# Nanobody edits against a DUF5640 domain-containing protein from Bacillota

Target sequence: MTLATLLLALVGCGAGNIYGAWQAQAMDGLVFEFEKDGGFSVRQPDDPGNVLRGSYTLVGEAGIEILLEGGEERFSGTYAIASGELVLILSGERQYFSRYRG

Starting nanobody, numbered sequentially along the chain: QVQLQESGGGLVQPGGSLRLSCAASGDISGFLSIGWYRQAPGHQRELVAVKSVLRSTKYTESVKGRFTISRDNARKMVYLQMNSLKPEDTAVYYCNAVLLRRRGGRATEEDYWGQGTQVTVSS

A model of the two together, with the target as the first chain:
Amino acid sequence: MTLATLLLALVGCGAGNIYGAWQAQAMDGLVFEFEKDGGFSVRQPDDPGNVLRGSYTLVGEAGIEILLEGGEERFSGTYAIASGELVLILSGERQYFSRYRG
Amino acid sequence: QVQLQESGGGLVQPGGSLRLSCAASGDISGFLSIGWYRQAPGHQRELVAVKSVLRSTKYTESVKGRFTISRDNARKMVYLQMNSLKPEDTAVYYCNAVLLRRRGGRATEEDYWGQGTQVTVSS
Repeated sequence: MTLATLLLALVGCGAGNIYGAWQAQAMDGLVFEFEKDGGFSVRQPDDPGNVLRGSYTLVGEAGIEILLEGGEERFSGTYAIASGELVLILSGERQYFSRYRG
Repeated sequence: QVQLQESGGGLVQPGGSLRLSCAASGDISGFLSIGWYRQAPGHQRELVAVKSVLRSTKYTESVKGRFTISRDNARKMVYLQMNSLKPEDTAVYYCNAVLLRRRGGRATEEDYWGQGTQVTVSS
């Protein structure tokens, strides 16, 4: 049962998919990008050459795990999408994002 | 090669303000975090303020409401605005950056430190 919860597909309903770029309302406007193939990146919009890359996995109904390439910590939490806003709770810290169009 | 250079320290009266600057040069791609630490004589180096890419900005309790960390990414600068300074804020202040670096196909975390700038709050 514990292992099965890591394999639940939550975003398969299509509503409010996480894919694409999102700008944080805090954190100096960092842009998170979630690729359909599981790729993840973080950048500042005014410093586009300074990109951190990694991967993410959607787990269960609303779970998400993020691992930066070369980083030692796995960031785990939940996400929710409503009305064009993404809410991430990573390692117990809540952050709000809006869609980023560049 | 990444280099961090602090400036803006000095002598100030209690209640005064200072703004510390940290200039980053070299290949600074891949920042996980950047911030400020301080070390007073006879004490261990302690966190003052840090900005991170996947965590909220953190301040040590004794400076909350008085100090503000900020970034100017275009100029590759990090600032620490210090208001309502107290004698216990006297210390050498160090800029710190943690970067993810790929070396030989392996990415690892690397710490970089400036040389420090002295802040003295005289009573």

All structures here are modelled, so every effect on binding is a prediction, not a measurement.

## Polar contacts of CDR2 and CDR3

What does A107->F in CDR3 do to the starting nanobody?

Result: The edit is expected to reduce affinity sharply. The alanine rests against target E69, and with phenylalanine the model finds no reliable binding pose. A large ring may not fit beside this acidic loop.

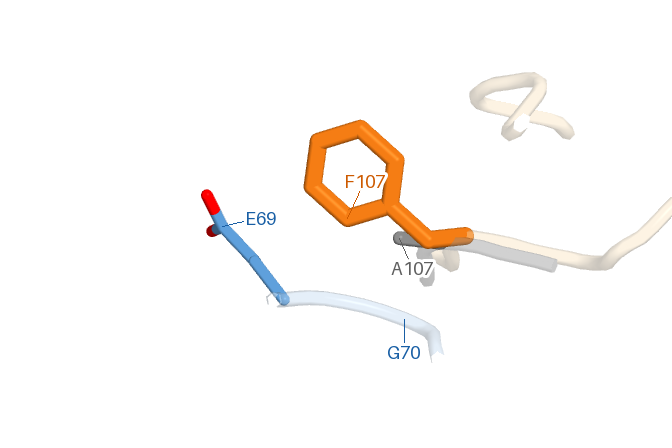
A107->F near target E69 and G70, with the old side chain gray, the new one orange and target residues blue. The close-ups each come from a single predicted structure, whose polar contacts are dashed; the text goes by what most predictions agree on, which may be fewer bonds.

How does S56->R in CDR2 fare?

Result: This mutant is much less likely to bind, by the model. The serine hydrogen-bonds to target E93 and Q95, and its backbone also bonds to E93. Arginine could in principle pair with the glutamate, but the pose becomes uncertain, suggesting that a short side chain matters more than charge.

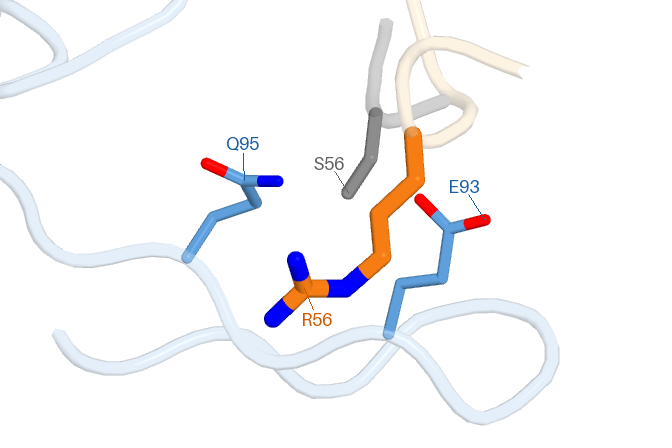
S56->R beside target E93 and Q95.

What if R55->S in CDR2 is paired with E109->R in CDR3?

Result: The pair is predicted to impair binding. R55 forms a salt bridge with target E73 and lies against F75, while E109 touches target E72 and hydrogen-bonds to its backbone. The mutant cannot be placed reliably. Serine gives up the charge pairing, though either edit could be responsible.

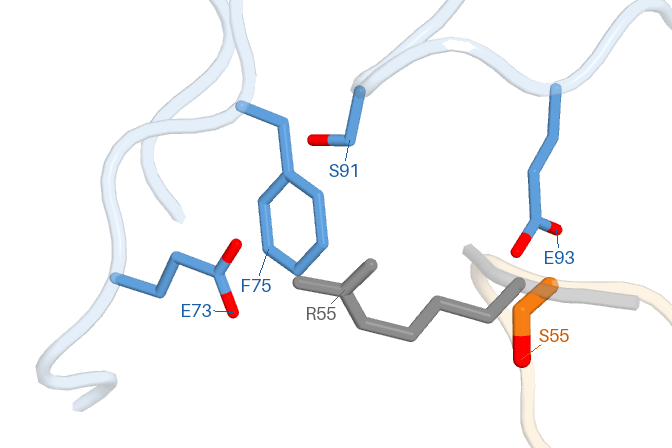
R55->S on the parent's pose, with target E73, F75, S91 and E93.

What about E109->N alone?

Result: It is expected to hurt badly. E109 sits close to the like charge of target E72, so a neutral residue looks attractive, yet the modelled complex becomes doubtful. The shorter asparagine may fail to reproduce glutamate's packing and its bond to the target backbone.

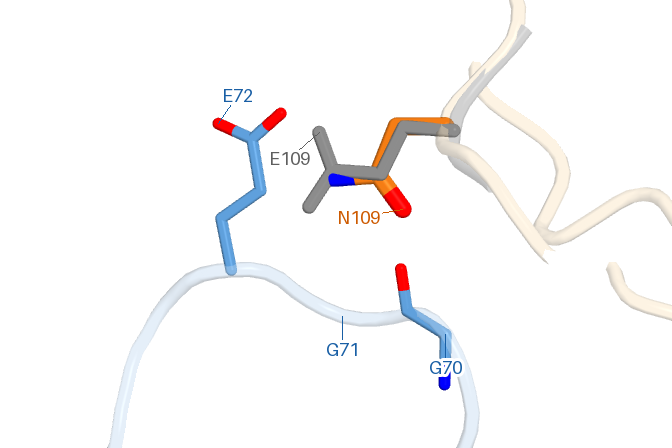
E109->N on the parent's pose, with target G70, G71 and E72.

How does S56->Y compare with the parent?

Result: The mutant is predicted to bind far more weakly, and no dependable pose emerges. Tyrosine keeps a hydroxyl but holds it much farther out. As with arginine, bulk probably disrupts the close hydrogen bonds to target E93 and Q95.

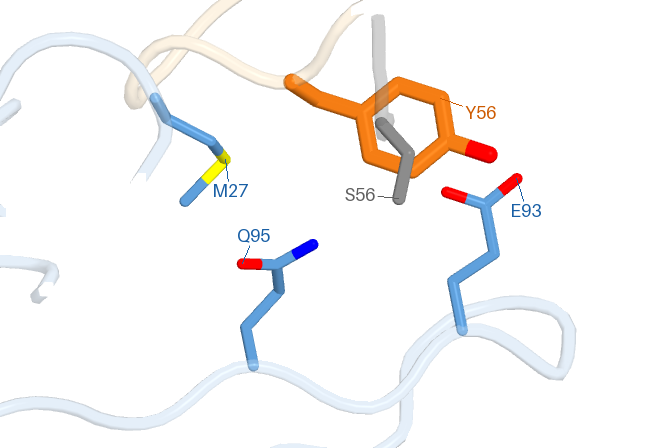
S56->Y on the parent's pose, with target M27, E93 and Q95.

## The hydrophobic patch

What follows from F31->N in CDR1 with V53->T in CDR2?

Result: A large loss of affinity is expected. F31 bonds through its backbone to target N50, and V53 sits against target L30 and L52. Both replacements are more polar, and the mutant's placement is uncertain. Threonine's hydroxyl may suit those leucines poorly, but its effect is not isolated.

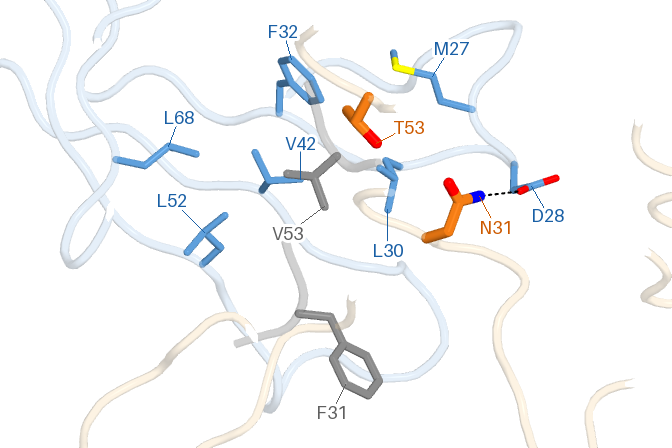
V53->T and F31->N, with target residues including L30, V42 and L52.

What do L32->V in CDR1 and L100->P in CDR3 do together?

Result: By the model, binding becomes much less likely. L32 only grazes target L52 and L68, whereas L100 packs against both and against G70. No convincing complex forms. Both edits remove hydrophobic bulk, and proline may also bend CDR3.

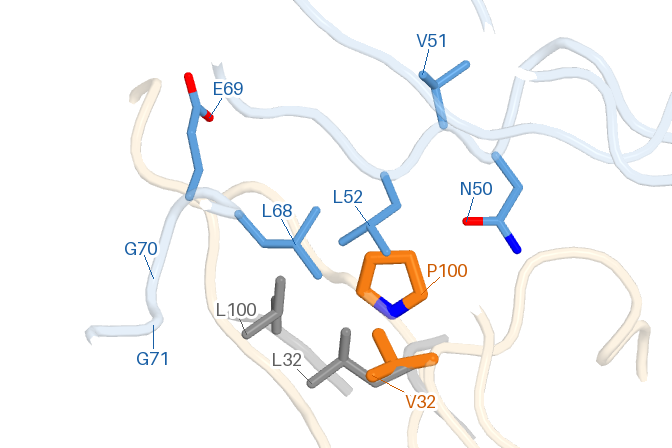
L100->P and L32->V, with target residues including L52, L68 and G70.

What is the effect of L100->I?

Result: This edit is expected to enhance affinity, and the mutant becomes the parent. Isoleucine keeps leucine's contacts with target L52, L68 and G70 and adds E69. With size and hydrophobicity unchanged, branching nearer the backbone probably gives a closer fit to this loop.

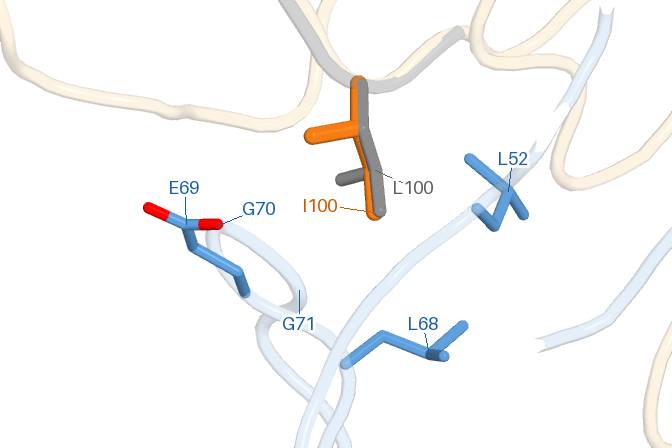
L100->I beside target L52, L68, E69 and G70.

How do F31->Y in CDR1 and L54->M in CDR2 fare?

Result: The mutant is predicted to bind more tightly, so both edits join the parent. L54 sits among target F32, F40, L68 and F75, and the longer, flexible methionine keeps these contacts while reaching I66. Y31, like the phenylalanine in the parent, only brushes target N50 and L52, and now Q44 too. Binder I28 loses a backbone bond to target N50, and binder V53 loses contact with L52. Better pocket filling is plausible, but neither edit is tested alone.

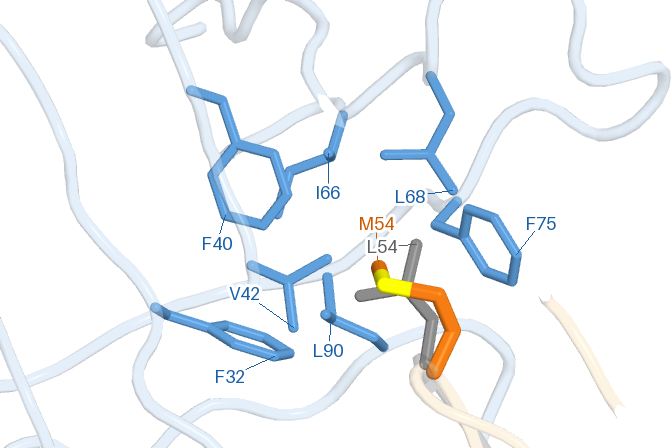
L54->M among target F32, F40, I66, L68 and F75.

## Around the target's acidic loop

What happens with G30->Q in CDR1 and R55->N in CDR2?

Result: These edits are expected to hurt considerably, and the pose is left unresolved. G30 bonds through its backbone to target N50, where a side chain may be hard to accommodate. R55 pairs with target E73 and now leans on E93, and asparagine cannot keep that salt bridge. Either loss could matter.

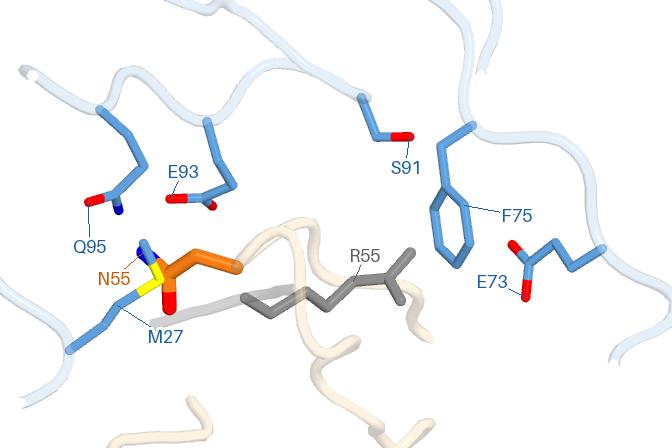
R55->N near target E73, F75 and E93.

What about Y31->S in CDR1 with I100->W in CDR3?

Result: Binding is predicted to be severely impaired. Y31 has only glancing contact with target Q44, N50 and L52, while I100 fits against L52 and G70. The model cannot settle on a complex. Tryptophan may crowd that site, though losing the tyrosine ring could contribute.

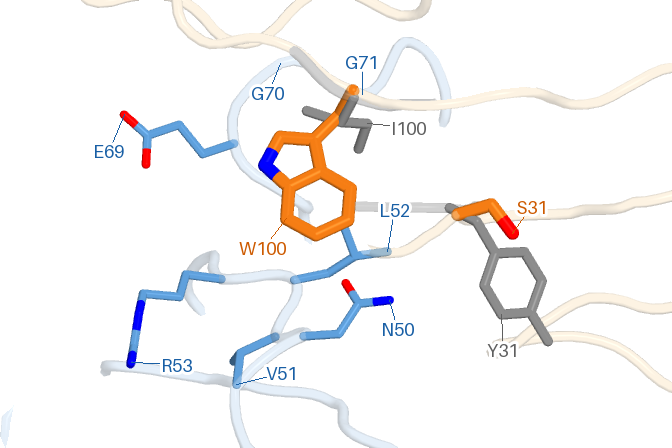
I100->W and Y31->S on the parent's pose, with target N50, L52 and G70.

What does R102->V in CDR3 do?

Result: The mutant is far less likely to bind, by the model. R102 makes a salt bridge with target E69, and the short, uncharged valine yields no trustworthy pose. That charge pair probably helps anchor CDR3.

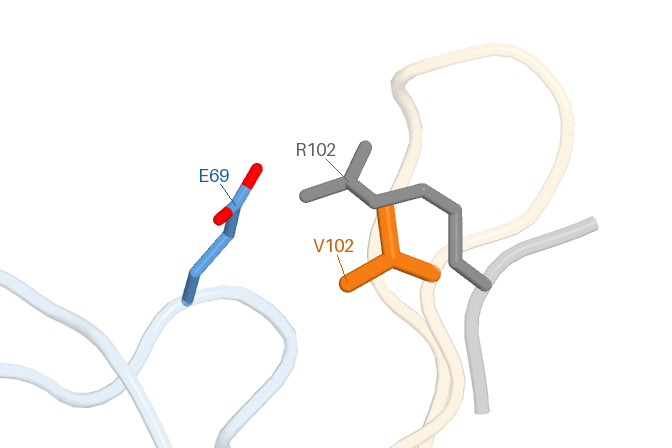
R102->V on the parent's pose, with target E69.

How does E109->R fare on its own?

Result: It is expected to reduce affinity. Arginine keeps the backbone hydrogen bond to target G70, but loses glutamate's packing on G71 and E72 and its bond to the E72 backbone. No salt bridge replaces them. Glutamate's fit apparently outweighs the nearby like charge.

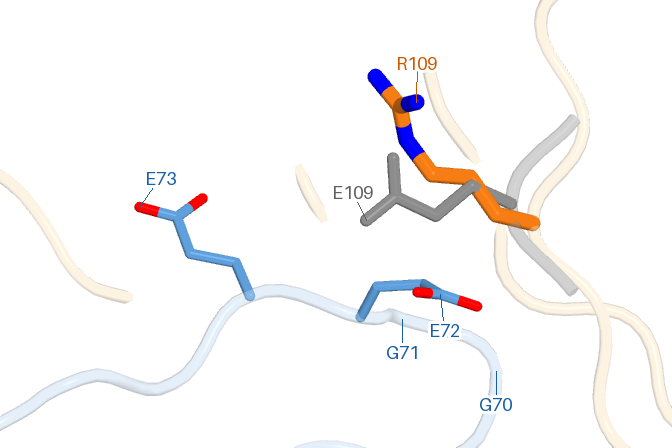
E109->R beside target G70, G71, E72 and E73.

What if CDR3 takes both A107->D and E109->P?

Result: Much weaker binding is predicted, with no clear pose. Aspartate puts a negative charge where alanine touches target E69. Proline lacks both a backbone NH and the glutamate side chain, so it may undo the contacts with target G70, G71 and E72. The two effects cannot be separated.

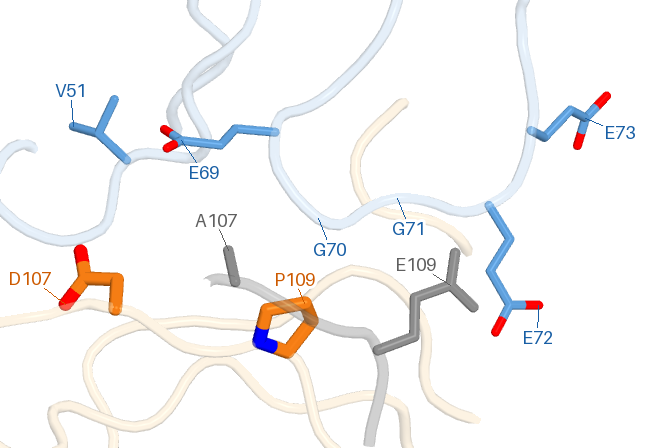
E109->P and A107->D on the parent's pose, with target E69, G70, G71 and E72.

## CDR1 and its neighbours

What comes of S29->Y in CDR1 with V53->M in CDR2?

Result: The pair is expected to help, and both edits are carried into the parent. Serine scarcely reaches target N50, whereas tyrosine lies against G49 and N50. Methionine keeps valine's contacts with target L30 and V42 and adds R43 and L52. Target D47 also gains a hydrogen bond from binder Y31 and a salt bridge from framework R71, although binder M54 loses target I66 and binder I100 loses L52. The larger side chains may together cover this surface better.

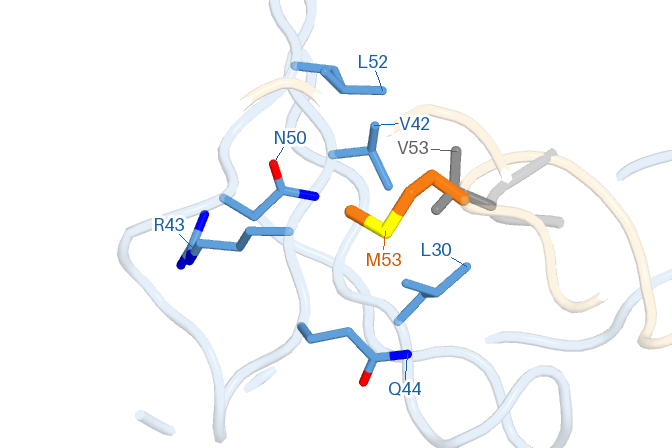
V53->M among target L30, V42, R43 and L52.

What do G30->Y and Y31->F do within CDR1?

Result: A steep drop in affinity is expected, despite new contacts. Y30 packs against target L52 and L68 and bonds to the E69 backbone, but glycine's backbone bond to N50 is gone. F31 keeps no stable contact, where tyrosine bonded to target D47 and N50. Binder Y29 shifts from target G49 toward L52 and R53. Binder M54 regains target I66, while binder L32 and M53 lose L52 and R43, respectively. The loop seems to have left a better arrangement.

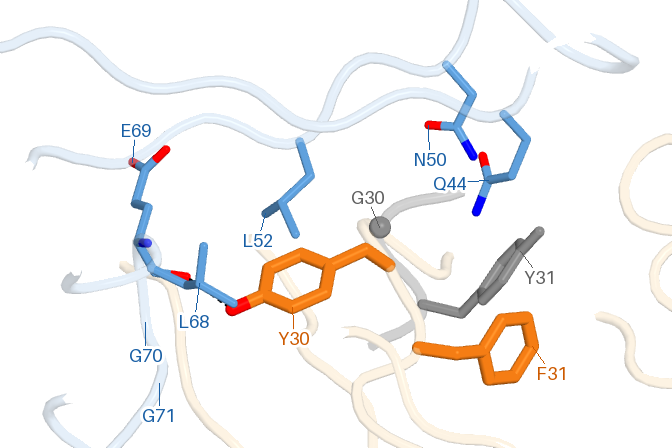
G30->Y and Y31->F, with target N50, L52, L68 and E69.

How do Y31->D in CDR1 and I100->V in CDR3 fare?

Result: The model makes this mutant much less likely to bind and cannot place it with confidence. Aspartate could repel target D47, to which Y31 hydrogen-bonds, and would lose the ring beside N50. Valine may fall short of isoleucine's packing on target L68 and G70. Either could explain the drop.

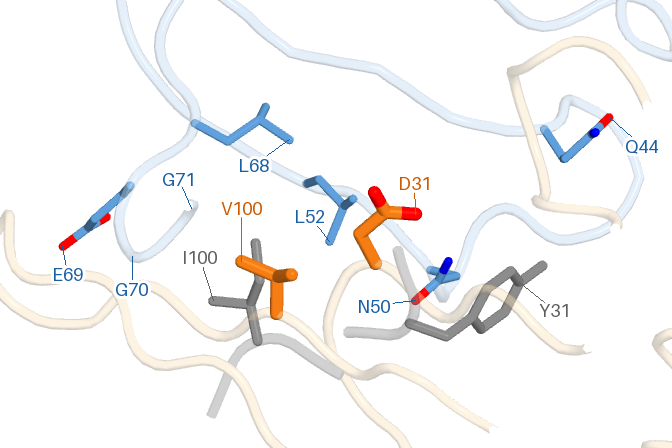
Y31->D and I100->V on the parent's pose, with target N50, L68 and G70.

What about Y29->T in CDR1 with E109->Y in CDR3?

Result: Together they are predicted to impair binding greatly, and the pose is uncertain. Threonine removes the ring that covers target G49 and N50. Tyrosine at 109 may not reproduce glutamate's contacts with target G71 and E72, though neither edit is isolated.

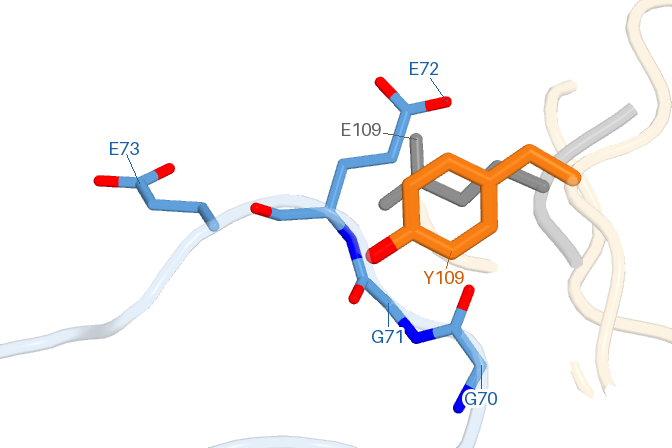
E109->Y on the parent's pose, with target G70, G71, E72 and E73.

## What the target wants from a binder

The best design carries S29->Y, F31->Y, V53->M, L54->M and L100->I. It has a confidently modelled interface and is predicted to bind far more tightly than the starting nanobody.

Its sequence: QVQLQESGGGLVQPGGSLRLSCAASGDIYGYLSIGWYRQAPGHQRELVAVKSMMRSTKYTESVKGRFTISRDNARKMVYLQMNSLKPEDTAVYYCNAVLIRRRGGRATEEDYWGQGTQVTVSS

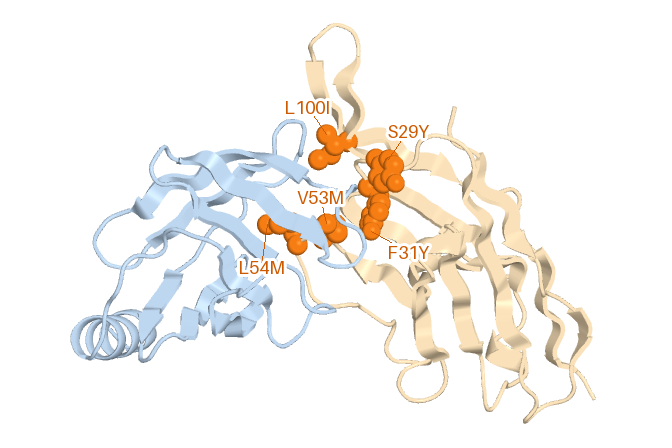
The final complex, with the target pale blue, the binder pale orange and side chains changed from the start as orange spheres.

The predictions favor medium-sized hydrophobic side chains at the centre: binder M54 among target F32, F40, V42, L68 and F75, binder M53 over target L30, V42 and L52, and binder I100 against target L68 and G70. In CDR1, they favor glycine 30 flanked by tyrosines, along target D47, G49 and N50. Of the edits retained, only L100->I is supported by a test on its own.

Around this centre, the favored design meets target acids with positive charges: binder K51 with D28, R55 with E73, R71 with D47 and R102 with E69. It keeps small residues at 56, for hydrogen bonds to target E93 and Q95, and at 107, beside target E69. Glutamate stays at 109 despite the nearby target E72.

The predictions argue against bulk at 56 or 107, removing the charge at 102 and replacing E109. Less directly, because the edits come in pairs, they also disfavor a side chain at 30, small polar residues at 31, losing R55, and proline, valine or tryptophan at 100.